User: A glutamate in a surface loop stands out at this site, since the starting minibinder meets both its backbone and its charged side chain. It belongs to a calcineurin-like phosphoesterase superfamily protein from an unclassified Butyrivibrio.

Target: MNYYTSDLHFECQEIFDRTNRPFKDLDEMKDVIIRNINETVSPNDTLYILGDIACADYDPTIELKEMNCAKVLIKGNHDARWMHHRHFRHQFEEIHSIKAVRENDTKIVLCHYPLAEWDGYWKGYWHFYGHIHNSTEGASLIMSKIKRTVNVGVDVNEFKPKTAAELMNIRKD

Starting binder: MKVKYRKANKDKGLKALEPSLNENGEPQITFLFNIQGKDELFSVEVTFPASTTPEEILEEARKVIAEVKKELQ

A model of the two together, with the target as the first chain:
């Protein structure tokens, strides 16, 4: 089964403060997020991380190893530094900038960035994205008007990974 | 309406840029829209009067996106 999440931002004080994450500190946040993944995603399931795993200058390889599941990375702007590091890359079954997956008799275009239009948009295909966290203005307002788009970031998903069915149910409109 | 496009890069995503004034001193807002191309992402920059509703913004952005895609052929 496939699970989706994004924007974990381990060790990122600026994001922690800006998004008003409801934890005592960065260490508690990390422990809760990893625990939620391990309690939700089984070892035979796949976790799709739509980017921004950690602060851009922090190597999250240890945290990735603590996630007891297969992992696929859809790259975000904070992940780029670690693409040159074999130990980081080896945590993932696949690494993409953009990827389409088959789910629930449809296709879902996965990208870290919110897209206004994607391959299969006019066919009724879905788009899962991150990047904008819990913002309610600007890009978030525009995305709310585009059908079949879902924000998979932790800030709007109770800091838990979710299945495509759960995420699609959020955007019934 | 001003139109720009380019490949998406690591530091860009869908966002409202800072509000500004046009040549007549009227408020405006610029959005950077990402679209999926065949093998890459493109960015399209579109500027609207600040009073433009999200629905109007999206409608006009789609027209600009369609025109830009024709020019890329």
């Amino acid at each position: 089964m496939n699970y989706y999440t994004s924007d974990l931002h381990f060790e990122c004080q600026e994001i922690f403060d800006r998004t008003n994450r409801p934890f005592k500190d960065l260490d508690e946040m990390k422990d809760v997020i990893i625990r939620n993944i391990n309690e939700t995603v089984s070892p035979n399931d796949t976790l799709y991380i739509l980017g921004d795993i950690a602060c851009a200058d922090y190597d999250p390889t240890i945290e990735l190893k603590e996630m007891n599941c297969a992992k696929v990375l859809i790259k975000g702007n904070h992940d780029a530094r670690w693409m040159h590091h074999r130990h980081f890359r080896h945590q993932f079954e696949e690494i993409h900038s953009i990827k389409a997956v088959r789910e629930n008799d449809t296709k879902i275009v996965l990208c870290h960035y919110p897209l206004a239009e994607w391959d299969g948009y006019w066919k009724g295909y879905w788009h899962f994205y991150g990047h904008i966290h819990n913002s309610t203005e600007g890009a978030s307002l525009i995305m709310s008007k585009i059908k079949r788009t879902v924000n998979v970031g932790v800030d709007v998903n109770e800091f838990k990974p979710k299945t495509a069915a759960e995420l699609m149910n959020i955007r019934k409109d | 309406m001003k139109v720009k496009y380019r490949k998406a890069n690591k530091d860009k995503g869908l966002k409202a840029l800072e509000p500004s004034l046009n040549e007549n001193g009227e408020p405006q807002i610029t959005f950077l829209f990402n679209i999926q191309g065949k093998d890459e992402l493109f960015s399209v920059e579109v500027t609207f009067p600040a009073s433009t509703t999200p629905e109007e913004i999206l409608e006009e952005a789609r027209k600009v996106i369609a025109e830009v895609k024709k020019e890329l052929q």

How do they fit together?

Reply: All structures and binding effects here are predictions, and they may be mistaken. That glutamate, the target's Glu117, forms salt bridges with the binder's Arg62 and Lys69. The binder's Asn34 and Gln36 make backbone hydrogen bonds with the target's Ala116 and Glu117, respectively. Nearby, the binder's Leu14, Phe31 and second helix cover a largely nonpolar target patch that includes Ala139, Ile142, Met143 and Ile146.

User: With this design as the baseline, what does K15R+L41S+P54K+E55K do?

Reply: It is a far poorer predicted binder, with no reliable placement on the target. In the baseline, the binder's Pro54 and Glu55 lie against the target's Lys145, Glu55 forming a salt bridge. Lysines there plausibly turn attraction into repulsion. Serine also removes the leucine that rests on the target's Leu115, so no single change can be blamed.

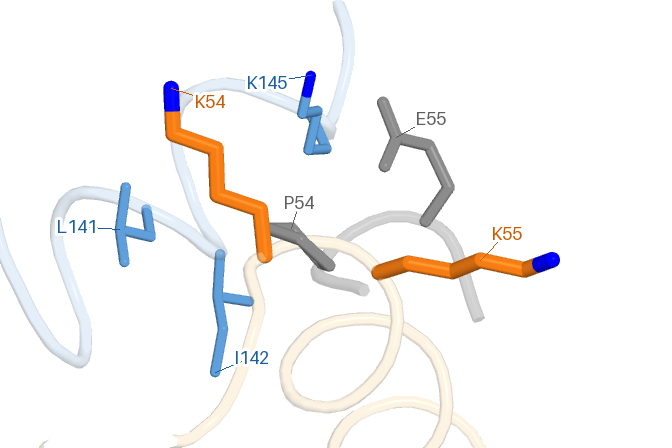
P54K and E55K near the target's Leu141, Ile142 and Lys145, with old side chains gray, new ones orange and target residues blue. Dashes in these pictures mark polar contacts in a single prediction; the text follows the consensus of the predictions, so the two can differ.

User: What about A16R+F31W+I35Q+E55N?

Reply: This candidate is also a much poorer predicted binder, and its position is uncertain. Tryptophan may be too bulky where the binder's Phe31 meets the target's Gly138 and Ile142, and a neutral Asn55 cannot keep the salt bridge to the target's Lys145. Neither idea is tested alone.

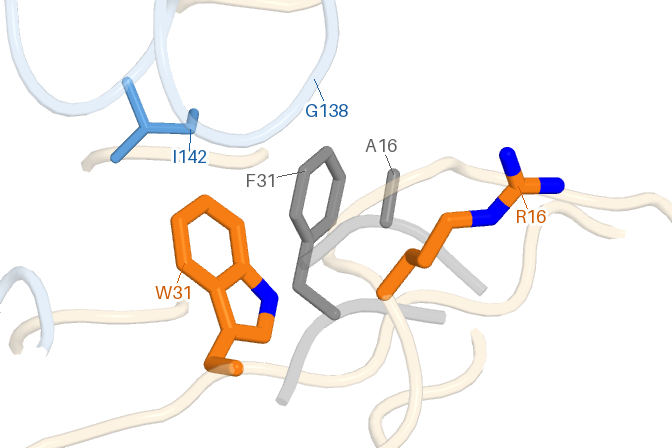
F31W and A16R near the target's Gly138 and Ile142, with the candidate laid onto the baseline's pose.

User: And K12A+Q36A?

Reply: That is a far better predicted binder and becomes the baseline. The binder's Lys12 only grazes the target's Tyr113, and Ala12 makes no lasting contact. Ala36 touches just the target's Asp119, giving up glutamine's hydrogen bonds and its packing on Ile98 and Trp118.

The binder also shifts. Its Asn34 inherits those Ile98 and Trp118 contacts and the hydrogen bonds to the backbones of Glu117 and Asp119, while its Leu32 now pairs with the target's Ala116. The binder's Leu17 replaces Leu14 against the target's Pro114, Ala139 and Met143, and Leu14 moves to the target's Asn77. The gain probably comes from this new alignment, though either change could trigger it.

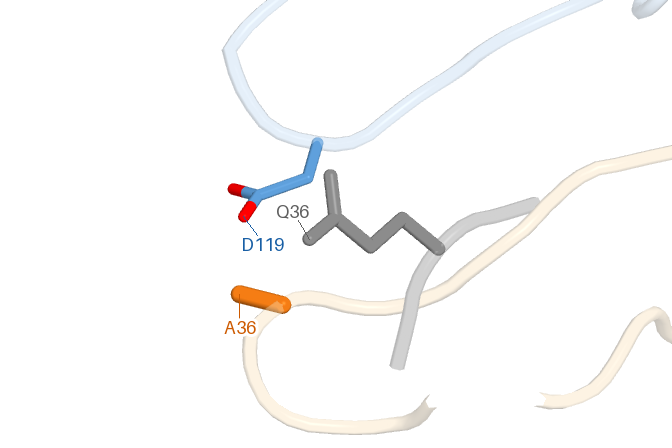
Q36A beside the target's Asp119, with the old binder laid onto the new pose.

User: How does M1Q+E18D+N34F+E59A compare with that?

Reply: It is a poorer predicted binder. The binder's positions 1 and 59 make no stable contact either way, and Asp18 loses only a faint one. Phe34 still lies on the target's Ile98 and Trp118, but its ring cannot make asparagine's hydrogen bond to the Asp119 backbone. The binder's Leu41 also leaves the target's Cys111. Position 34 is the likeliest cause, though it is not isolated.

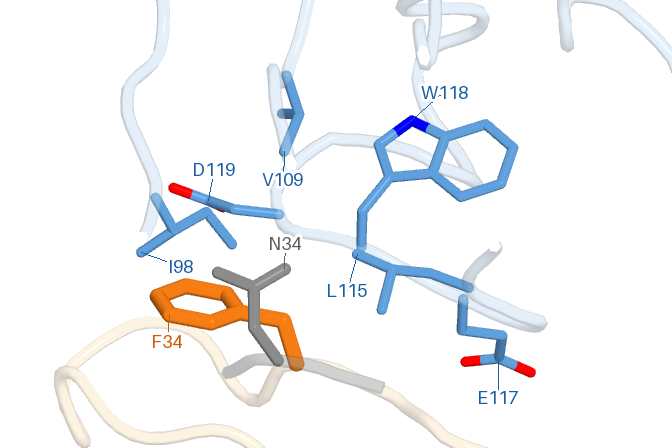
N34F among the target's Ile98, Leu115, Glu117, Trp118 and Asp119.

User: What happens with L17I+N34D?

Reply: The result is a much poorer predicted binder. The binder's Leu17 nestles among the target's Pro114, Ala139, Ile142 and Met143, whereas Ile17 holds none of them. Asp34 keeps only a backbone bond, now to the target's Ala116. Isoleucine's branching near the backbone may fit badly, and aspartate may be repelled by the target's acidic Glu117 and Asp119.

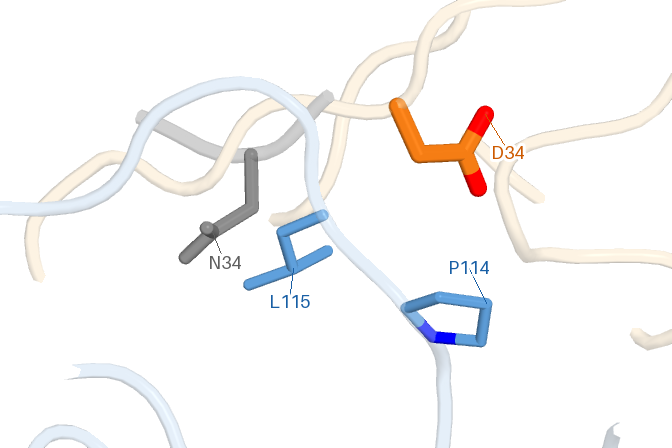
N34D near the target's Pro114 and Leu115, with the old binder laid onto the new pose.

User: And A16W+I29F+F31V+A36Y?

Reply: This is a far poorer predicted binder, with no dependable pose. Large rings replace the binder's Ala16, near the target's Pro114, its Ile29, on Ile142, and its Ala36, on Asp119. Meanwhile, valine shrinks the side chain that covers the target's Ala116. Crowding is plausible, but the individual effects are unknown.

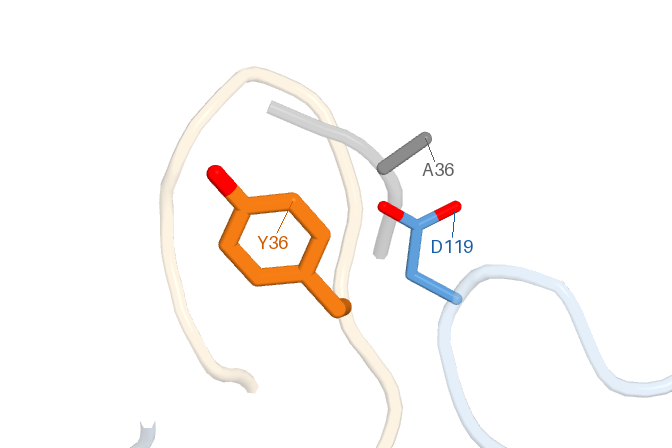
A36Y beside the target's Asp119, with the candidate laid onto the baseline's pose.

User: What does L32F do alone?

Reply: It makes a much poorer predicted binder. Leu32, on the binder's third strand, packs against the target's Tyr113 and Leu115. Phenylalanine keeps the backbone bond to the target's Ala116 but loses that packing. Both side chains are hydrophobic, so shape seems to matter here.

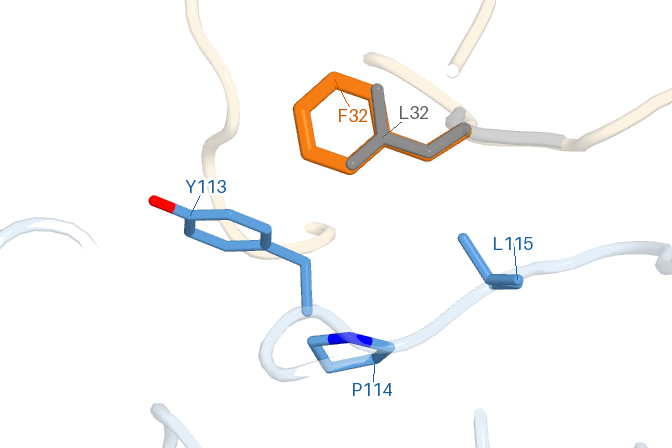
L32F beside the target's Tyr113, Pro114 and Leu115.

User: How about L17I+L32I?

Reply: That too is a far poorer predicted binder, and no trustworthy pose emerges. The binder's leucines flank the target's Pro114 region, and isoleucine has the same size but branches closer to the backbone. That may spoil the fit at either position or both.

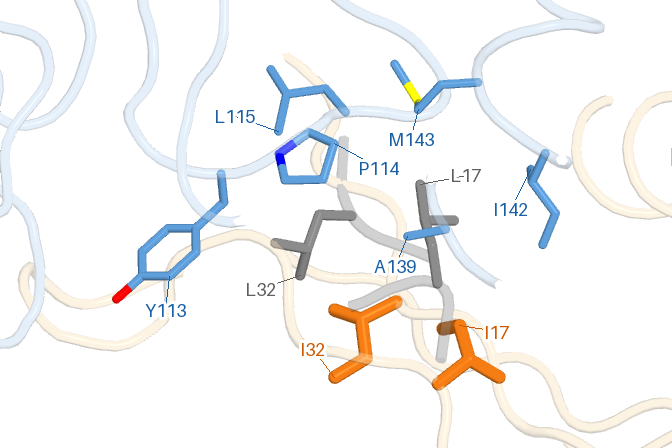
L17I and L32I near the target's Tyr113, Pro114, Leu115 and Ile142, with the candidate laid onto the baseline's pose.

User: What about N34Y?

Reply: It is a poorer predicted binder. The binder's Tyr34 retains the contact with the target's Ile98 and the backbone bond to Glu117, but loses Trp118 and the hydrogen bond to Asp119. Together with the phenylalanine candidate, this suggests that a rigid ring suits this loop position badly.

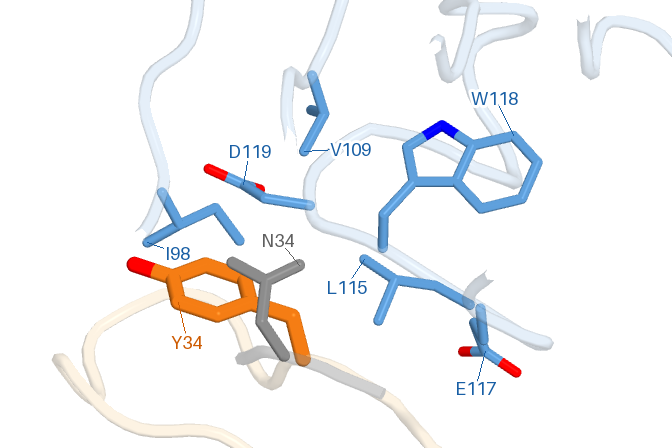
N34Y among the target's Ile98, Leu115, Glu117, Trp118 and Asp119.

User: And G13I+L14T+L32W+D39N?

Reply: This combination is a much poorer predicted binder. The binder's Ile13 gains packing on the target's Tyr113, but the shorter Thr14 only brushes Asn77, and Trp32 loses the target's Leu115. The binder's position 39 stays peripheral. Losses at 14 and 32 could mask a benefit at 13.

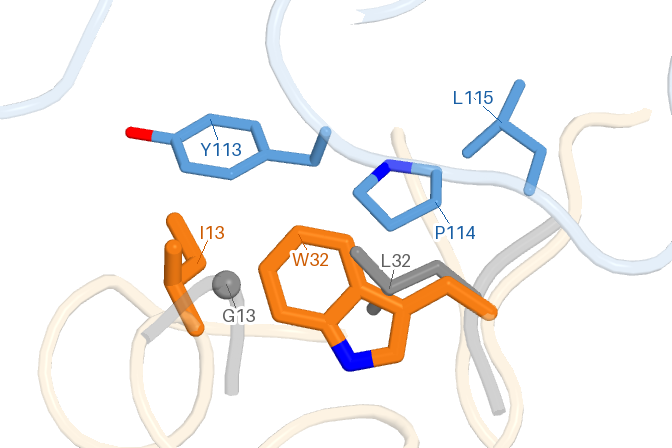
L32W and G13I near the target's Tyr113, Pro114 and Leu115.

User: How does L17F+E18Q+L32N+E55Y fare?

Reply: It comes out a far poorer predicted binder. The binder's Phe17 touches more of the target, adding Leu115 and Ala116, but loses its backbone bond to Ala139. Polar Asn32 abandons the target's Tyr113 and Leu115, Tyr55 gives up the Lys145 salt bridge, and Gln18 remains marginal. Wider contact at one position does not rescue this combination.

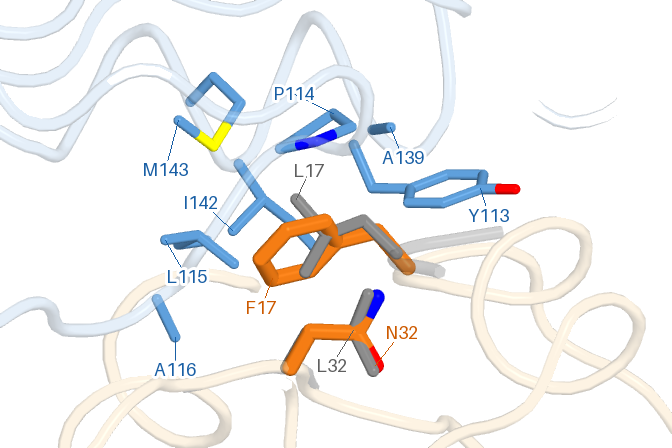
L17F and L32N near the target's Tyr113, Leu115, Ala116, Ala139 and Ile142.

User: What about K10P+R62M?

Reply: It is about an equal predicted binder, so the baseline stays. The binder's Met62 packs on the target's Glu117 and Tyr121 but lacks arginine's salt bridge and hydrogen bonds. Pro10 gains a backbone hydrogen bond to the target's Tyr113, and the binder's Asp11 forms a salt bridge with the target's Lys75. Gains and losses may cancel, so this does not show that Arg62 is dispensable.

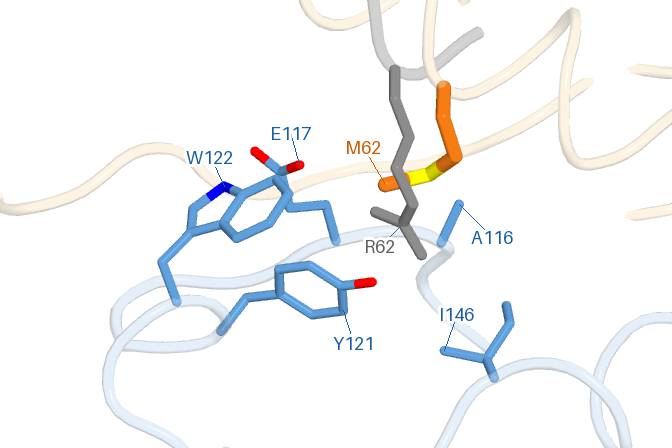
R62M near the target's Ala116, Glu117, Tyr121 and Trp122.

User: And L32P?

Reply: Proline gives a poorer predicted binder. It keeps the contact with the target's Leu115 and a backbone bond to Ala116, but loses Tyr113. Its compact ring probably cannot reach as leucine does, again pointing to shape.

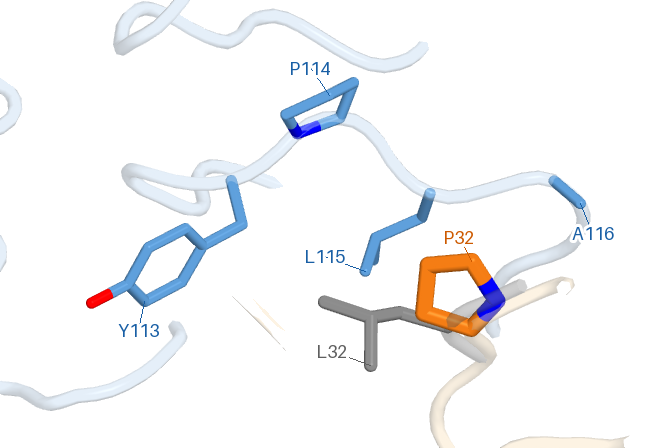
L32P beside the target's Tyr113, Pro114, Leu115 and Ala116.

User: What does G13K do?

Reply: It yields a better predicted binder, which becomes the baseline. Gly13, in the binder's first helix, only skims the target's Tyr113 and His131. Lysine packs on Tyr113, probably through its hydrocarbon stem, and may also steady the helix. The improvement comes despite the binder's Ile29 leaving the target's Ile142.

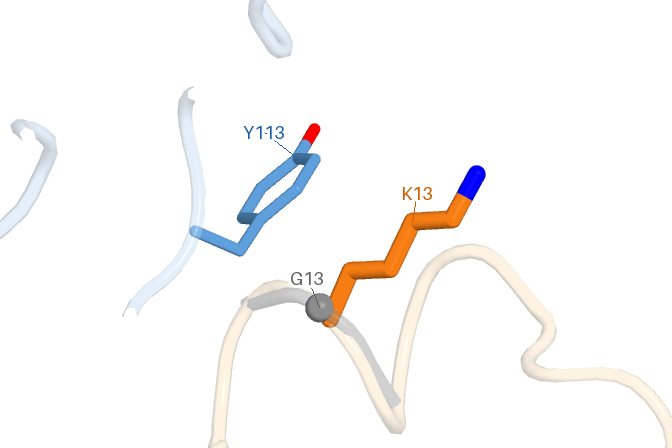
G13K beside the target's Tyr113.

User: And K13L+A16T+N34K+P54I?

Reply: This is a better predicted binder than the G13K baseline, and it carries forward. The binder's Leu13 keeps the packing on the target's Tyr113 and adds a backbone hydrogen bond to His131. Thr16 settles on the target's Pro114, and Ile54 adds Ile142 to proline's contacts with Leu141 and Lys145.

The binder's Lys34 loses the target's Trp118 and the Asp119 hydrogen bond, as tyrosine does, so those contacts are not essential. Its flexibility and positive charge may suit the acidic loop, or the other changes may compensate.

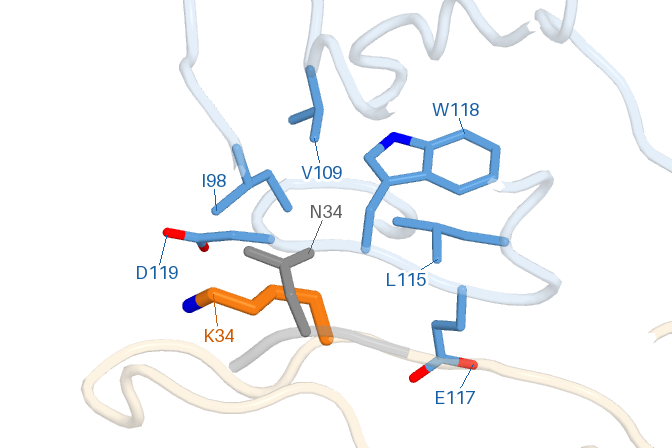
N34K among the target's Ile98, Leu115, Glu117, Trp118 and Asp119.

User: Which design is best overall?

Reply: That last one, a far better predicted binder than the start, with a confidently modelled interface. It carries K12A+G13L+A16T+N34K+Q36A+P54I.

Final binder: MKVKYRKANKDALLKTLEPSLNENGEPQITFLFKIAGKDELFSVEVTFPASTTIEEILEEARKVIAEVKKELQ

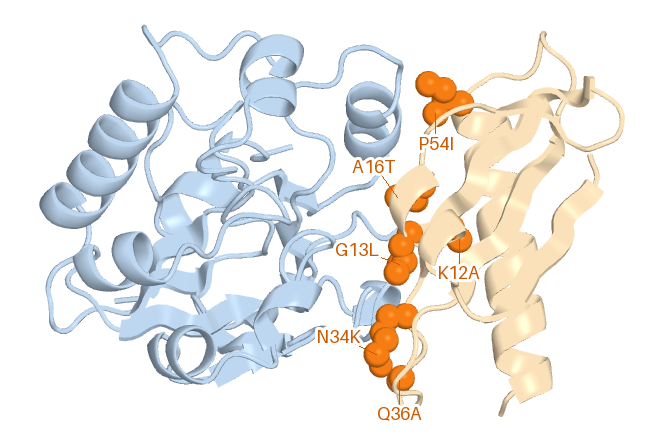
The final complex, with the target pale blue, the binder pale orange and side chains that differ from the start as orange spheres.

User: What does this target want from a binder?

Reply: The predictions favor backbone pairing of the binder's positions 32 and 34 with the target's Ala116 and Glu117, surrounded by well-fitted nonpolar side chains. Leucine is favored at 32, against the target's Tyr113, and at 17, among Pro114, Ala139, Ile142 and Met143, although 17 is never changed alone. Position 13 does better with a side chain that reaches Tyr113. The best design also has a small alanine at 36, asparagine's place at 34 taken by lysine, and isoleucine at 54 on the target's nonpolar helix surface.

It keeps complementary charges too: the binder's Glu55 faces the target's Lys145, and its Arg62 and Lys69 face Glu117, though their separate contributions are untested. The predictions argue against rings at 32 or 34 and, less firmly because the changes come in groups, against isoleucine at 17, aspartate at 34 and losing the negative charge at 55.